Designing a nanobody against UPF0235 protein Dalk_4809

The target is UPF0235 protein Dalk_4809 from Desulfobacterales: MMPGLVAEKDGGLVFPIKVLPRSSVNAVVGLQDGALKIKLKAPPVGGAANKMCIQFLAKTLKLPKSSIKILSGETGRSKQIMVRPREEGSKKELARLRKIIEELAV

The starting nanobody, numbered sequentially along its chain: EVQLVESGGGLVQAGGSLRLFCAASGFTDNDNNYAWLRQAPGKRREWVALISTSGSAYYADSVKDRFTISRDNAKNTVSLQMNSLKPEDTAIYFCARRTDSGSLLWGQGTQVTVSS

This is the structural model for those sequences.
Amino acid sequence: MMPGLVAEKDGGLVFPIKVLPRSSVNAVVGLQDGALKIKLKAPPVGGAANKMCIQFLAKTLKLPKSSIKILSGETGRSKQIMVRPREEGSKKELARLRKIIEELAV
Amino acid sequence: EVQLVESGGGLVQAGGSLRLFCAASGFTDNDNNYAWLRQAPGKRREWVALISTSGSAYYADSVKDRFTISRDNAKNTVSLQMNSLKPEDTAIYFCARRTDSGSLLWGQGTQVTVSS
């Protein structure tokens, strides 16, 4: 698959993103420097971009927002994201999520 | 208008080689990745190879070490060298990149048929 993009940790998946705020759209625009580049409409102030990021990823991955955490980079544009399956321990759900994340990198 | 046009497909015997080409026109920058996708009869379209803006290449496990993706930014072309071809490589091959809004674009495709 894509080496180094998605790692399995603690029953979830971890992957890096790079956020471009103040965009005209919310969209994943592919891989850049080993991370998923994500355009967000929100301004780069306070928690607005982080809230929009979690909401956007939840919609894209078909997960509840509570299944998505920003592990690092909360104040920066480069972030590490953790997502967890809707059902704990579901290998099928992890495979589905990994496939979607890797396809977004294309 | 933006376009991706694939070429170089054809009929080849198992073990043979083909080189696919993709001409990209209407794009104003080199700030995007390119990918090759393929779709075999009755199957979903799958990712085959990806080349980043910096030239780093990534491959699906099924083609790793047999296929090589490359790009020429001066000519706005992408190529896929396919060696040691197998019947299971038979598919329509598409060159793809994303728009600024995140939509994935691909061309009409080029047929590759590998006979045993």

Every structure and statement about binding here comes from computation, not experiment.

Mutant 1. Binder Asn32 grazes target Val29, binder Ser101 grazes target Val25 and Ala27, and binder Tyr34 makes no steady contact. What happens on changing asparagine 32 to valine, tyrosine 34 to methionine and serine 101 to asparagine?

Prediction: The mutant is predicted to bind more tightly than the start and becomes the running best. Val32 and Met34 have no steady partner, and Asn101 keeps the same light contacts. Binder Tyr58 gains packing against target Met2, while binder Arg98 trades target Val29 for target Leu104. The benefit may be indirect, and no single edit can claim it.

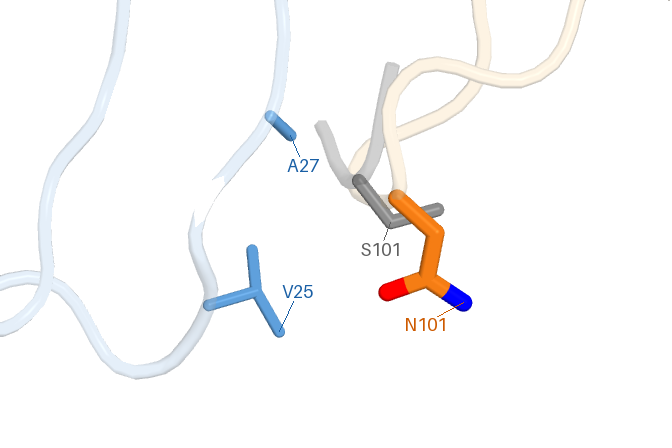
Serine 101 to asparagine beside target Val25 and Ala27, with the old side chain gray, the new one orange and target residues blue. Dashes in these pictures mark polar contacts in a single prediction; some don't hold up in repeat predictions, and the text doesn't count them.

Mutant 2. In the binder's CDR3 loop, Arg98 packs against target Val28 and Leu104 and hydrogen-bonds to the target backbone at Glu103, Leu104 and Val106. Binder Asn101 brushes target Val25 and Ala27. What follows from changing arginine 98 to lysine and asparagine 101 to serine?

Prediction: Predicted affinity is lower, so neither edit is kept. Lys98 bonds to target Leu104 and Val106 but not Glu103, and among other shifts, binder Asp100 loses its backbone hydrogen bond to target Lys39. Lysine's amine probably cannot span as many backbone oxygens as arginine's broad guanidinium group, though the serine may also matter.

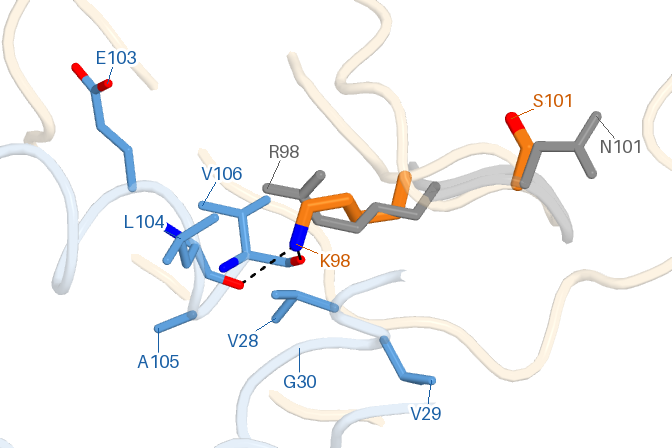
Arginine 98 to lysine and asparagine 101 to serine, with target Val28 to Gly30 and Glu103 to Val106.

Mutant 3. Along the loop from Arg98 and its hydrogen bonds, binder Gly102 skims target Ala27 and Val28, and binder Leu104 skims target Val106. How does the binder fare on changing arginine 98 to leucine, glycine 102 to tyrosine and leucine 104 to phenylalanine?

Prediction: It is predicted to bind far more weakly, and the running best stands. No reliable bound arrangement emerges. Leucine's side chain cannot donate hydrogen bonds, a plausible cause, but the added rings could also interfere.

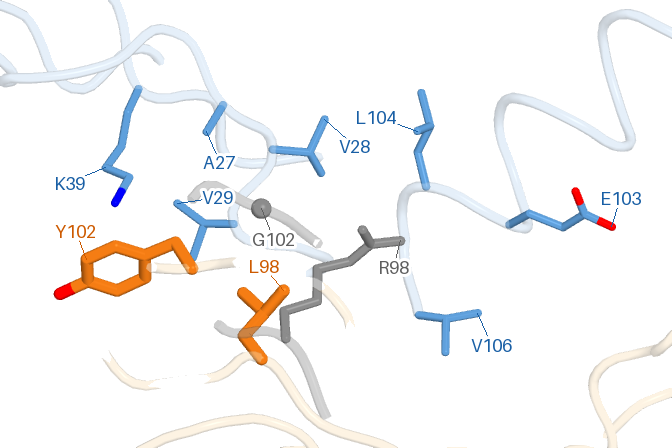
Arginine 98 to leucine and glycine 102 to tyrosine, laid onto the earlier pose near target Ala27, Val28 and Glu103.

Mutant 4. Binder Asp100 bonds through its backbone to target Lys39, and binder Gly102 lies lightly against target Ala27 and Val28. What comes of changing aspartate 100 to tyrosine and glycine 102 to tryptophan?

Prediction: Predicted affinity is far lower, and both edits are dropped. Trp102 packs against target Ala27, Val29 and Lys39, but Tyr100 has no steady contact. Binder Trp47 also loses target Val106, and binder Leu50 loses target Leu31. The added bulk may shift the binder, creating new contacts at the expense of established ones.

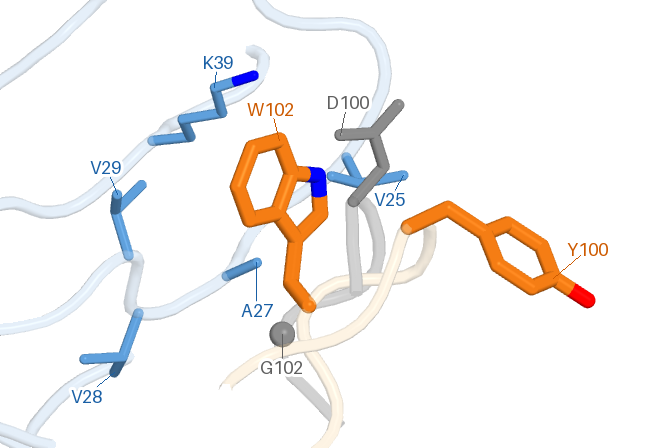
Glycine 102 to tryptophan and aspartate 100 to tyrosine, with target Ala27, Val29 and Lys39.

Mutant 5. Binder Asp29 and Asp31, in CDR1, have no steady target partners. Does changing aspartate 29 to asparagine and aspartate 31 to asparagine matter?

Prediction: Predicted affinity is about the same, so the running best stays. Neither asparagine engages the target, which may explain why removing these charges together does little. Binder Arg98 does lose its bond to target Leu104.

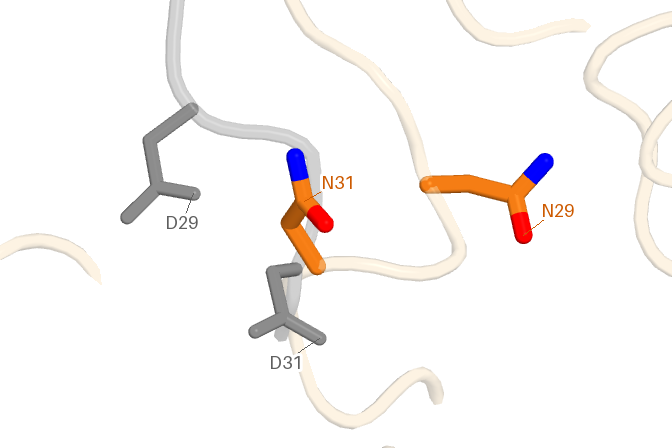
Aspartates 29 and 31 to asparagine, with the old binder laid onto the new pose.

Mutant 6. Binder Arg98 bonds to the backbone of target Glu103, Leu104 and Val106, where the target's last helix ends. What does arginine 98 to methionine do alone?

Prediction: This mutant is predicted to bind far more weakly and is discarded. It cannot be placed on the target with confidence. Methionine is long but uncharged and its side chain donates no hydrogen bonds, suggesting that the exposed carbonyls at this helix end need arginine's polar tip.

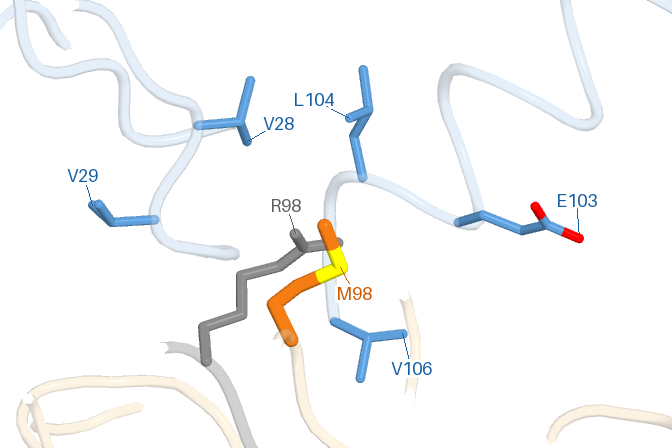
Arginine 98 to methionine, with target Val28, Val29, Glu103, Leu104 and Val106.

Mutant 7. In the binder's CDR2, neither Ser52 nor Ser56 steadily touches the target. What is the effect of serine 52 to threonine with serine 56 to arginine?

Prediction: Predicted affinity is higher, and both edits join the running best. Thr52 just reaches target Leu31, Arg56 has no steady partner, and binder Arg98 stops packing against target Leu104. Threonine's extra methyl may suit the leucine, but so faint a contact is thin evidence for crediting it.

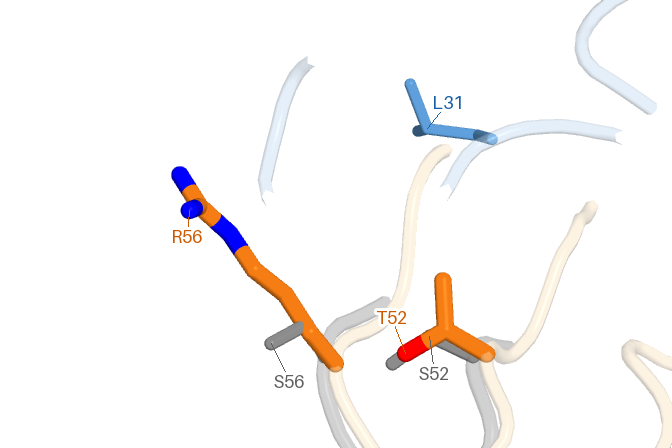
Serine 52 to threonine and serine 56 to arginine, with target Leu31.

Mutant 8. Binder Asp29 still makes no steady target contact. What about aspartate 29 to asparagine by itself?

Prediction: The design is predicted to bind more tightly and becomes the running best. Asn29 finds no partner either, while binder Leu50 loses target Leu31 and binder Arg98 loses its bond to target Leu104. These contacts do not explain the gain, which was absent when the edit accompanied Asn31 in an earlier background.

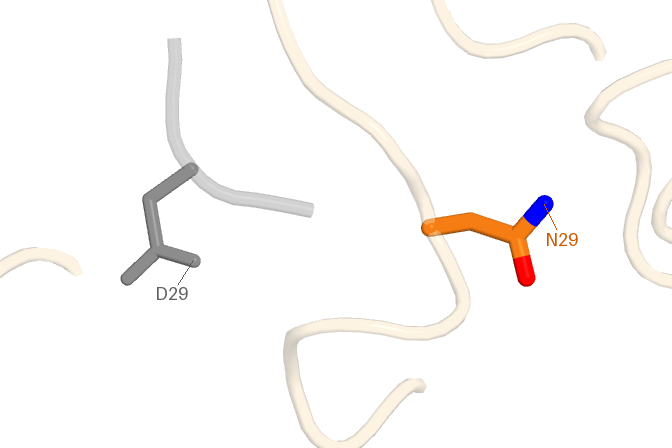
Aspartate 29 to asparagine, with the old binder laid onto the new pose.

Mutant 9. Binder Tyr58 rests against target Met2, Pro3 and Leu31, and binder Thr52 grazes that leucine. How do threonine 52 to isoleucine and tyrosine 58 to isoleucine fare?

Prediction: Predicted affinity is lower, and the pair is set aside. Ile52 still only grazes target Leu31, and Ile58 retains just target Met2. A short, branched side chain probably covers this nonpolar patch less well than a ring.

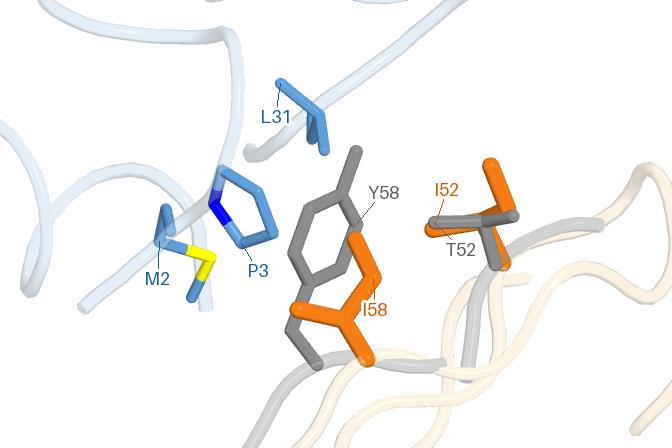
Tyrosine 58 to isoleucine and threonine 52 to isoleucine, with target Met2, Pro3 and Leu31.

Mutant 10. Binder Tyr58 covers that same patch, and the backbone of binder Asp100 bonds to target Lys39. What results from tyrosine 58 to aspartate with aspartate 100 to tyrosine?

Prediction: The mutant is predicted to bind far more weakly and is not kept. Tyr100 preserves the backbone bond, hydrogen-bonds to target Ser24 and packs against target Val25, and binder Arg45 gains a salt bridge to target Glu103. Asp58, however, merely brushes target Leu31. Replacing a ring with a charge beside nonpolar residues may outweigh those gains.

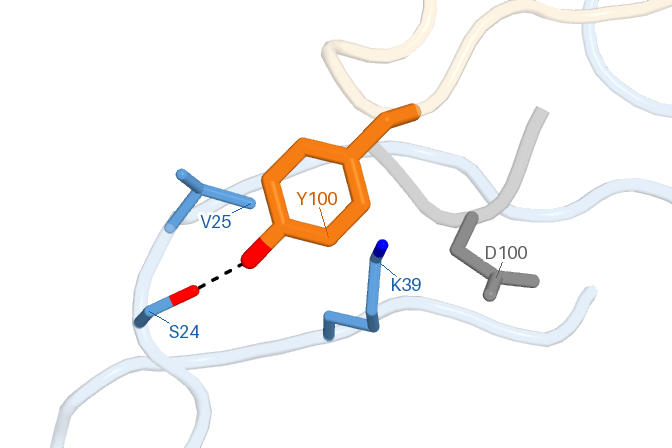
Aspartate 100 to tyrosine, with target Ser24, Val25 and Lys39.

Mutant 11. Binder Leu50, in CDR2, sits against target Val106. What does leucine 50 to phenylalanine bring?

Prediction: Predicted affinity is lower, so leucine stays. Phe50 reaches target Met2, Leu31 and Ala105 as well as Val106. Wider contact need not mean a better fit, and the rigid ring may crowd this space.

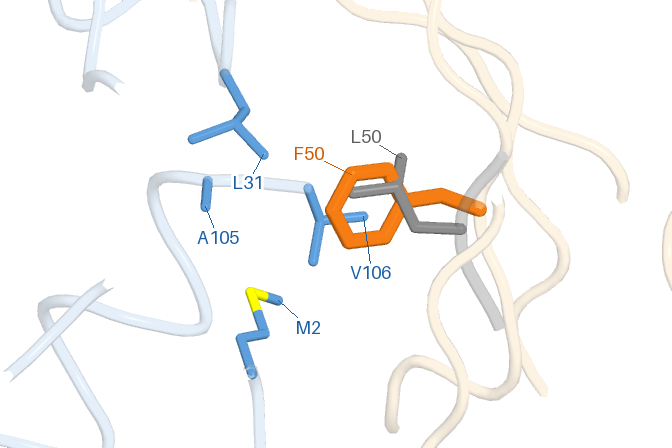
Leucine 50 to phenylalanine, with target Met2, Leu31, Ala105 and Val106.

Mutant 12. With binder Leu50 against target Val106 and binder Tyr58 across target Met2, Pro3 and Leu31, what if leucine 50 to phenylalanine accompanies tyrosine 58 to arginine?

Prediction: The combination is predicted to bind more weakly than the running best, which stands. Arg58 holds only target Met2, which Phe50 now misses. Binder Trp47 trades target Met2 for Glu103, and binder Asp61 loses its bond to the backbone of target Met1. The hold on the target's N-terminus appears to loosen.

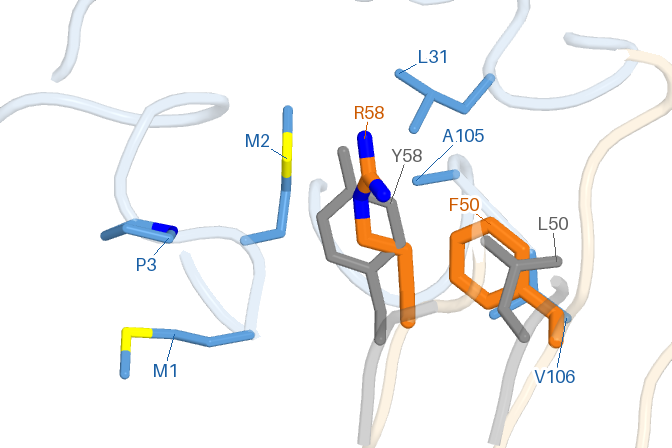
Leucine 50 to phenylalanine and tyrosine 58 to arginine, with target Met1 to Pro3, Leu31 and Val106.

Mutant 13. Binder Thr52 skims target Leu31, binder Arg56 now skims target Pro3, and binder Tyr58 packs against both target residues and Met2. What follows from threonine 52 to isoleucine, arginine 56 to leucine and tyrosine 58 to tryptophan?

Prediction: Predicted affinity is lower, and none is carried forward. Ile52 still skims target Leu31 and Trp58 keeps target Met2 and Leu31, but neither Trp58 nor Leu56 holds target Pro3. Ring shape may matter more than size, although the edits are not separated.

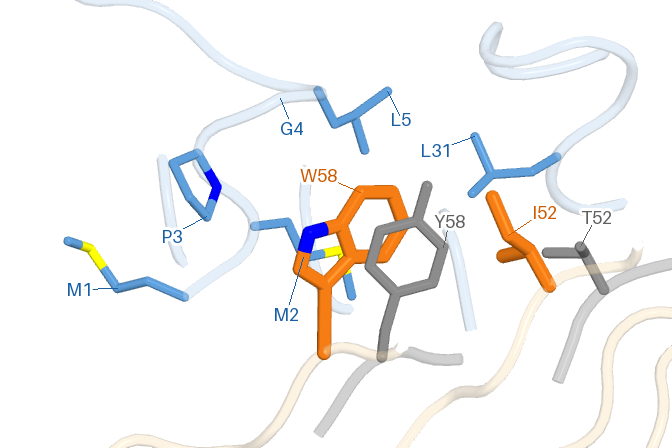
Tyrosine 58 to tryptophan and threonine 52 to isoleucine, with target Met1 to Leu5 and Leu31.

Mutant 14. Binder Ala35 only just meets target Val106. How does alanine 35 to valine compare?

Prediction: It is predicted to bind more weakly, so alanine remains. Val35 packs against target Val106, but its branching may take up room that the target residue needs.

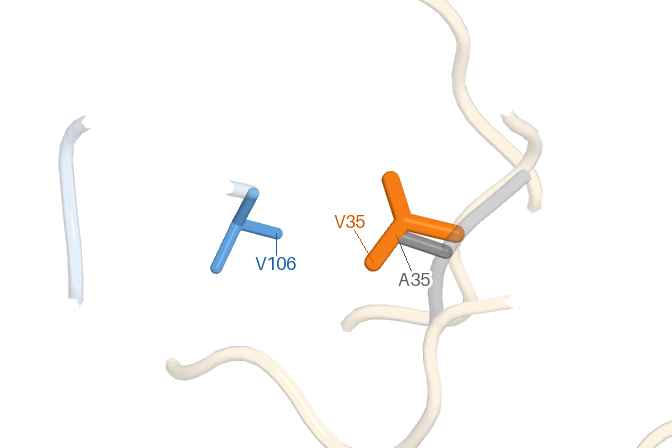
Alanine 35 to valine, with target Val106.

Mutant 15. Binder Asn33 hydrogen-bonds to the backbone of target Leu31. Binder Arg98 now lies against target Val29 and bonds to target Glu103 and Val106. What happens with asparagine 33 to tyrosine and arginine 98 to tryptophan?

Prediction: Predicted affinity is far lower, and both edits are rejected. There is no trustworthy pose to inspect, but bulky rings probably cannot reproduce those bonds to the target backbone.

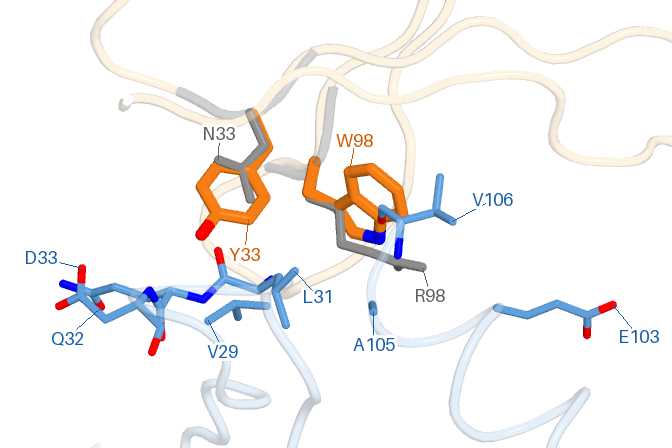
Arginine 98 to tryptophan and asparagine 33 to tyrosine, laid onto the earlier pose near target Val29, Leu31, Glu103 and Val106.

Mutant 16. Binder Leu50 and Arg98 both engage target Val106, and binder Asp100 bonds to target Lys39. What about leucine 50 to valine, arginine 98 to tyrosine and aspartate 100 to tyrosine?

Prediction: The mutant is predicted to bind far more weakly, leaving the running best unchanged. Its placement is too uncertain to assign contacts. Losing arginine could suffice, as the lone methionine edit suggests.

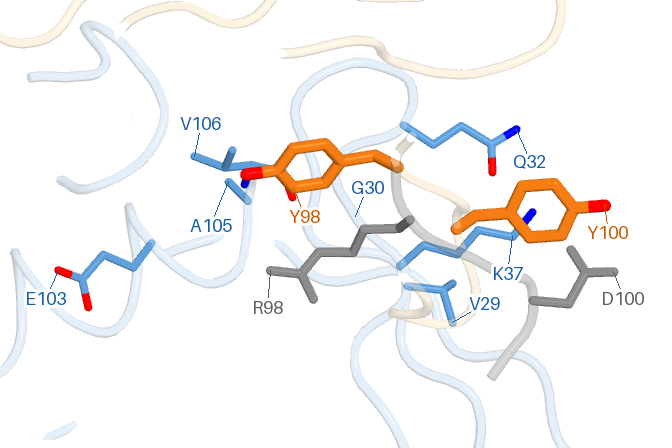
Arginine 98 to tyrosine and aspartate 100 to tyrosine, laid onto the earlier pose near target Val29, Glu103 and Val106.

Mutant 17. Binder Arg56 makes glancing contact with target Pro3. What does arginine 56 to glutamine do?

Prediction: Predicted affinity is essentially unchanged, and arginine is retained. Gln56 has no steady partner, so neither the charge nor the light contact seems important.

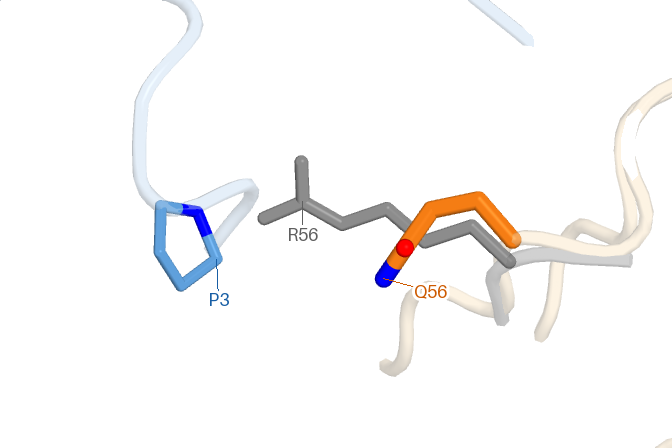
Arginine 56 to glutamine, with target Pro3.

The overall best is mutant 8, predicted to bind far more tightly than the start: EVQLVESGGGLVQAGGSLRLFCAASGFTNNDVNMAWLRQAPGKRREWVALITTSGRAYYADSVKDRFTISRDNAKNTVSLQMNSLKPEDTAIYFCARRTDNGSLLWGQGTQVTVSS

It carries Asn29, Val32, Met34, Thr52, Arg56 and Asn101, and its interface is modelled with confidence.

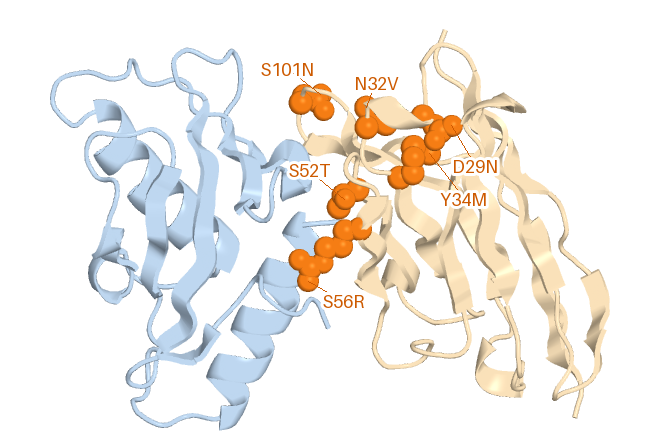
The final complex, with the target pale blue, the binder pale orange and side chains that differ from the start as orange spheres.

The predictions favor a binder that hydrogen-bonds to the target's exposed backbone. Above all, they favor arginine at binder position 98, bonding to target Glu103 and Val106, since every mutant lacking it has lower predicted affinity. Binder Asn33 bonds to target Leu31, binder Tyr59 and Asp61 to target Met1, and the backbone of binder Asp100 to target Lys39, though none of these positions is tested alone.

For the target's nonpolar surface, they favor binder Tyr58 across target Met2, Pro3 and Leu31, with a medium-sized Leu50 and a small Ala35 joining the binder's unedited Trp47 around target Val106. Away from the interface, they prefer neutral asparagine at binder position 29, at least in the final background. They disfavor extra bulk at binder positions 35 and 50 and, on the evidence of combined edits only, replacing Tyr58 or putting large rings at 33, 100 or 102.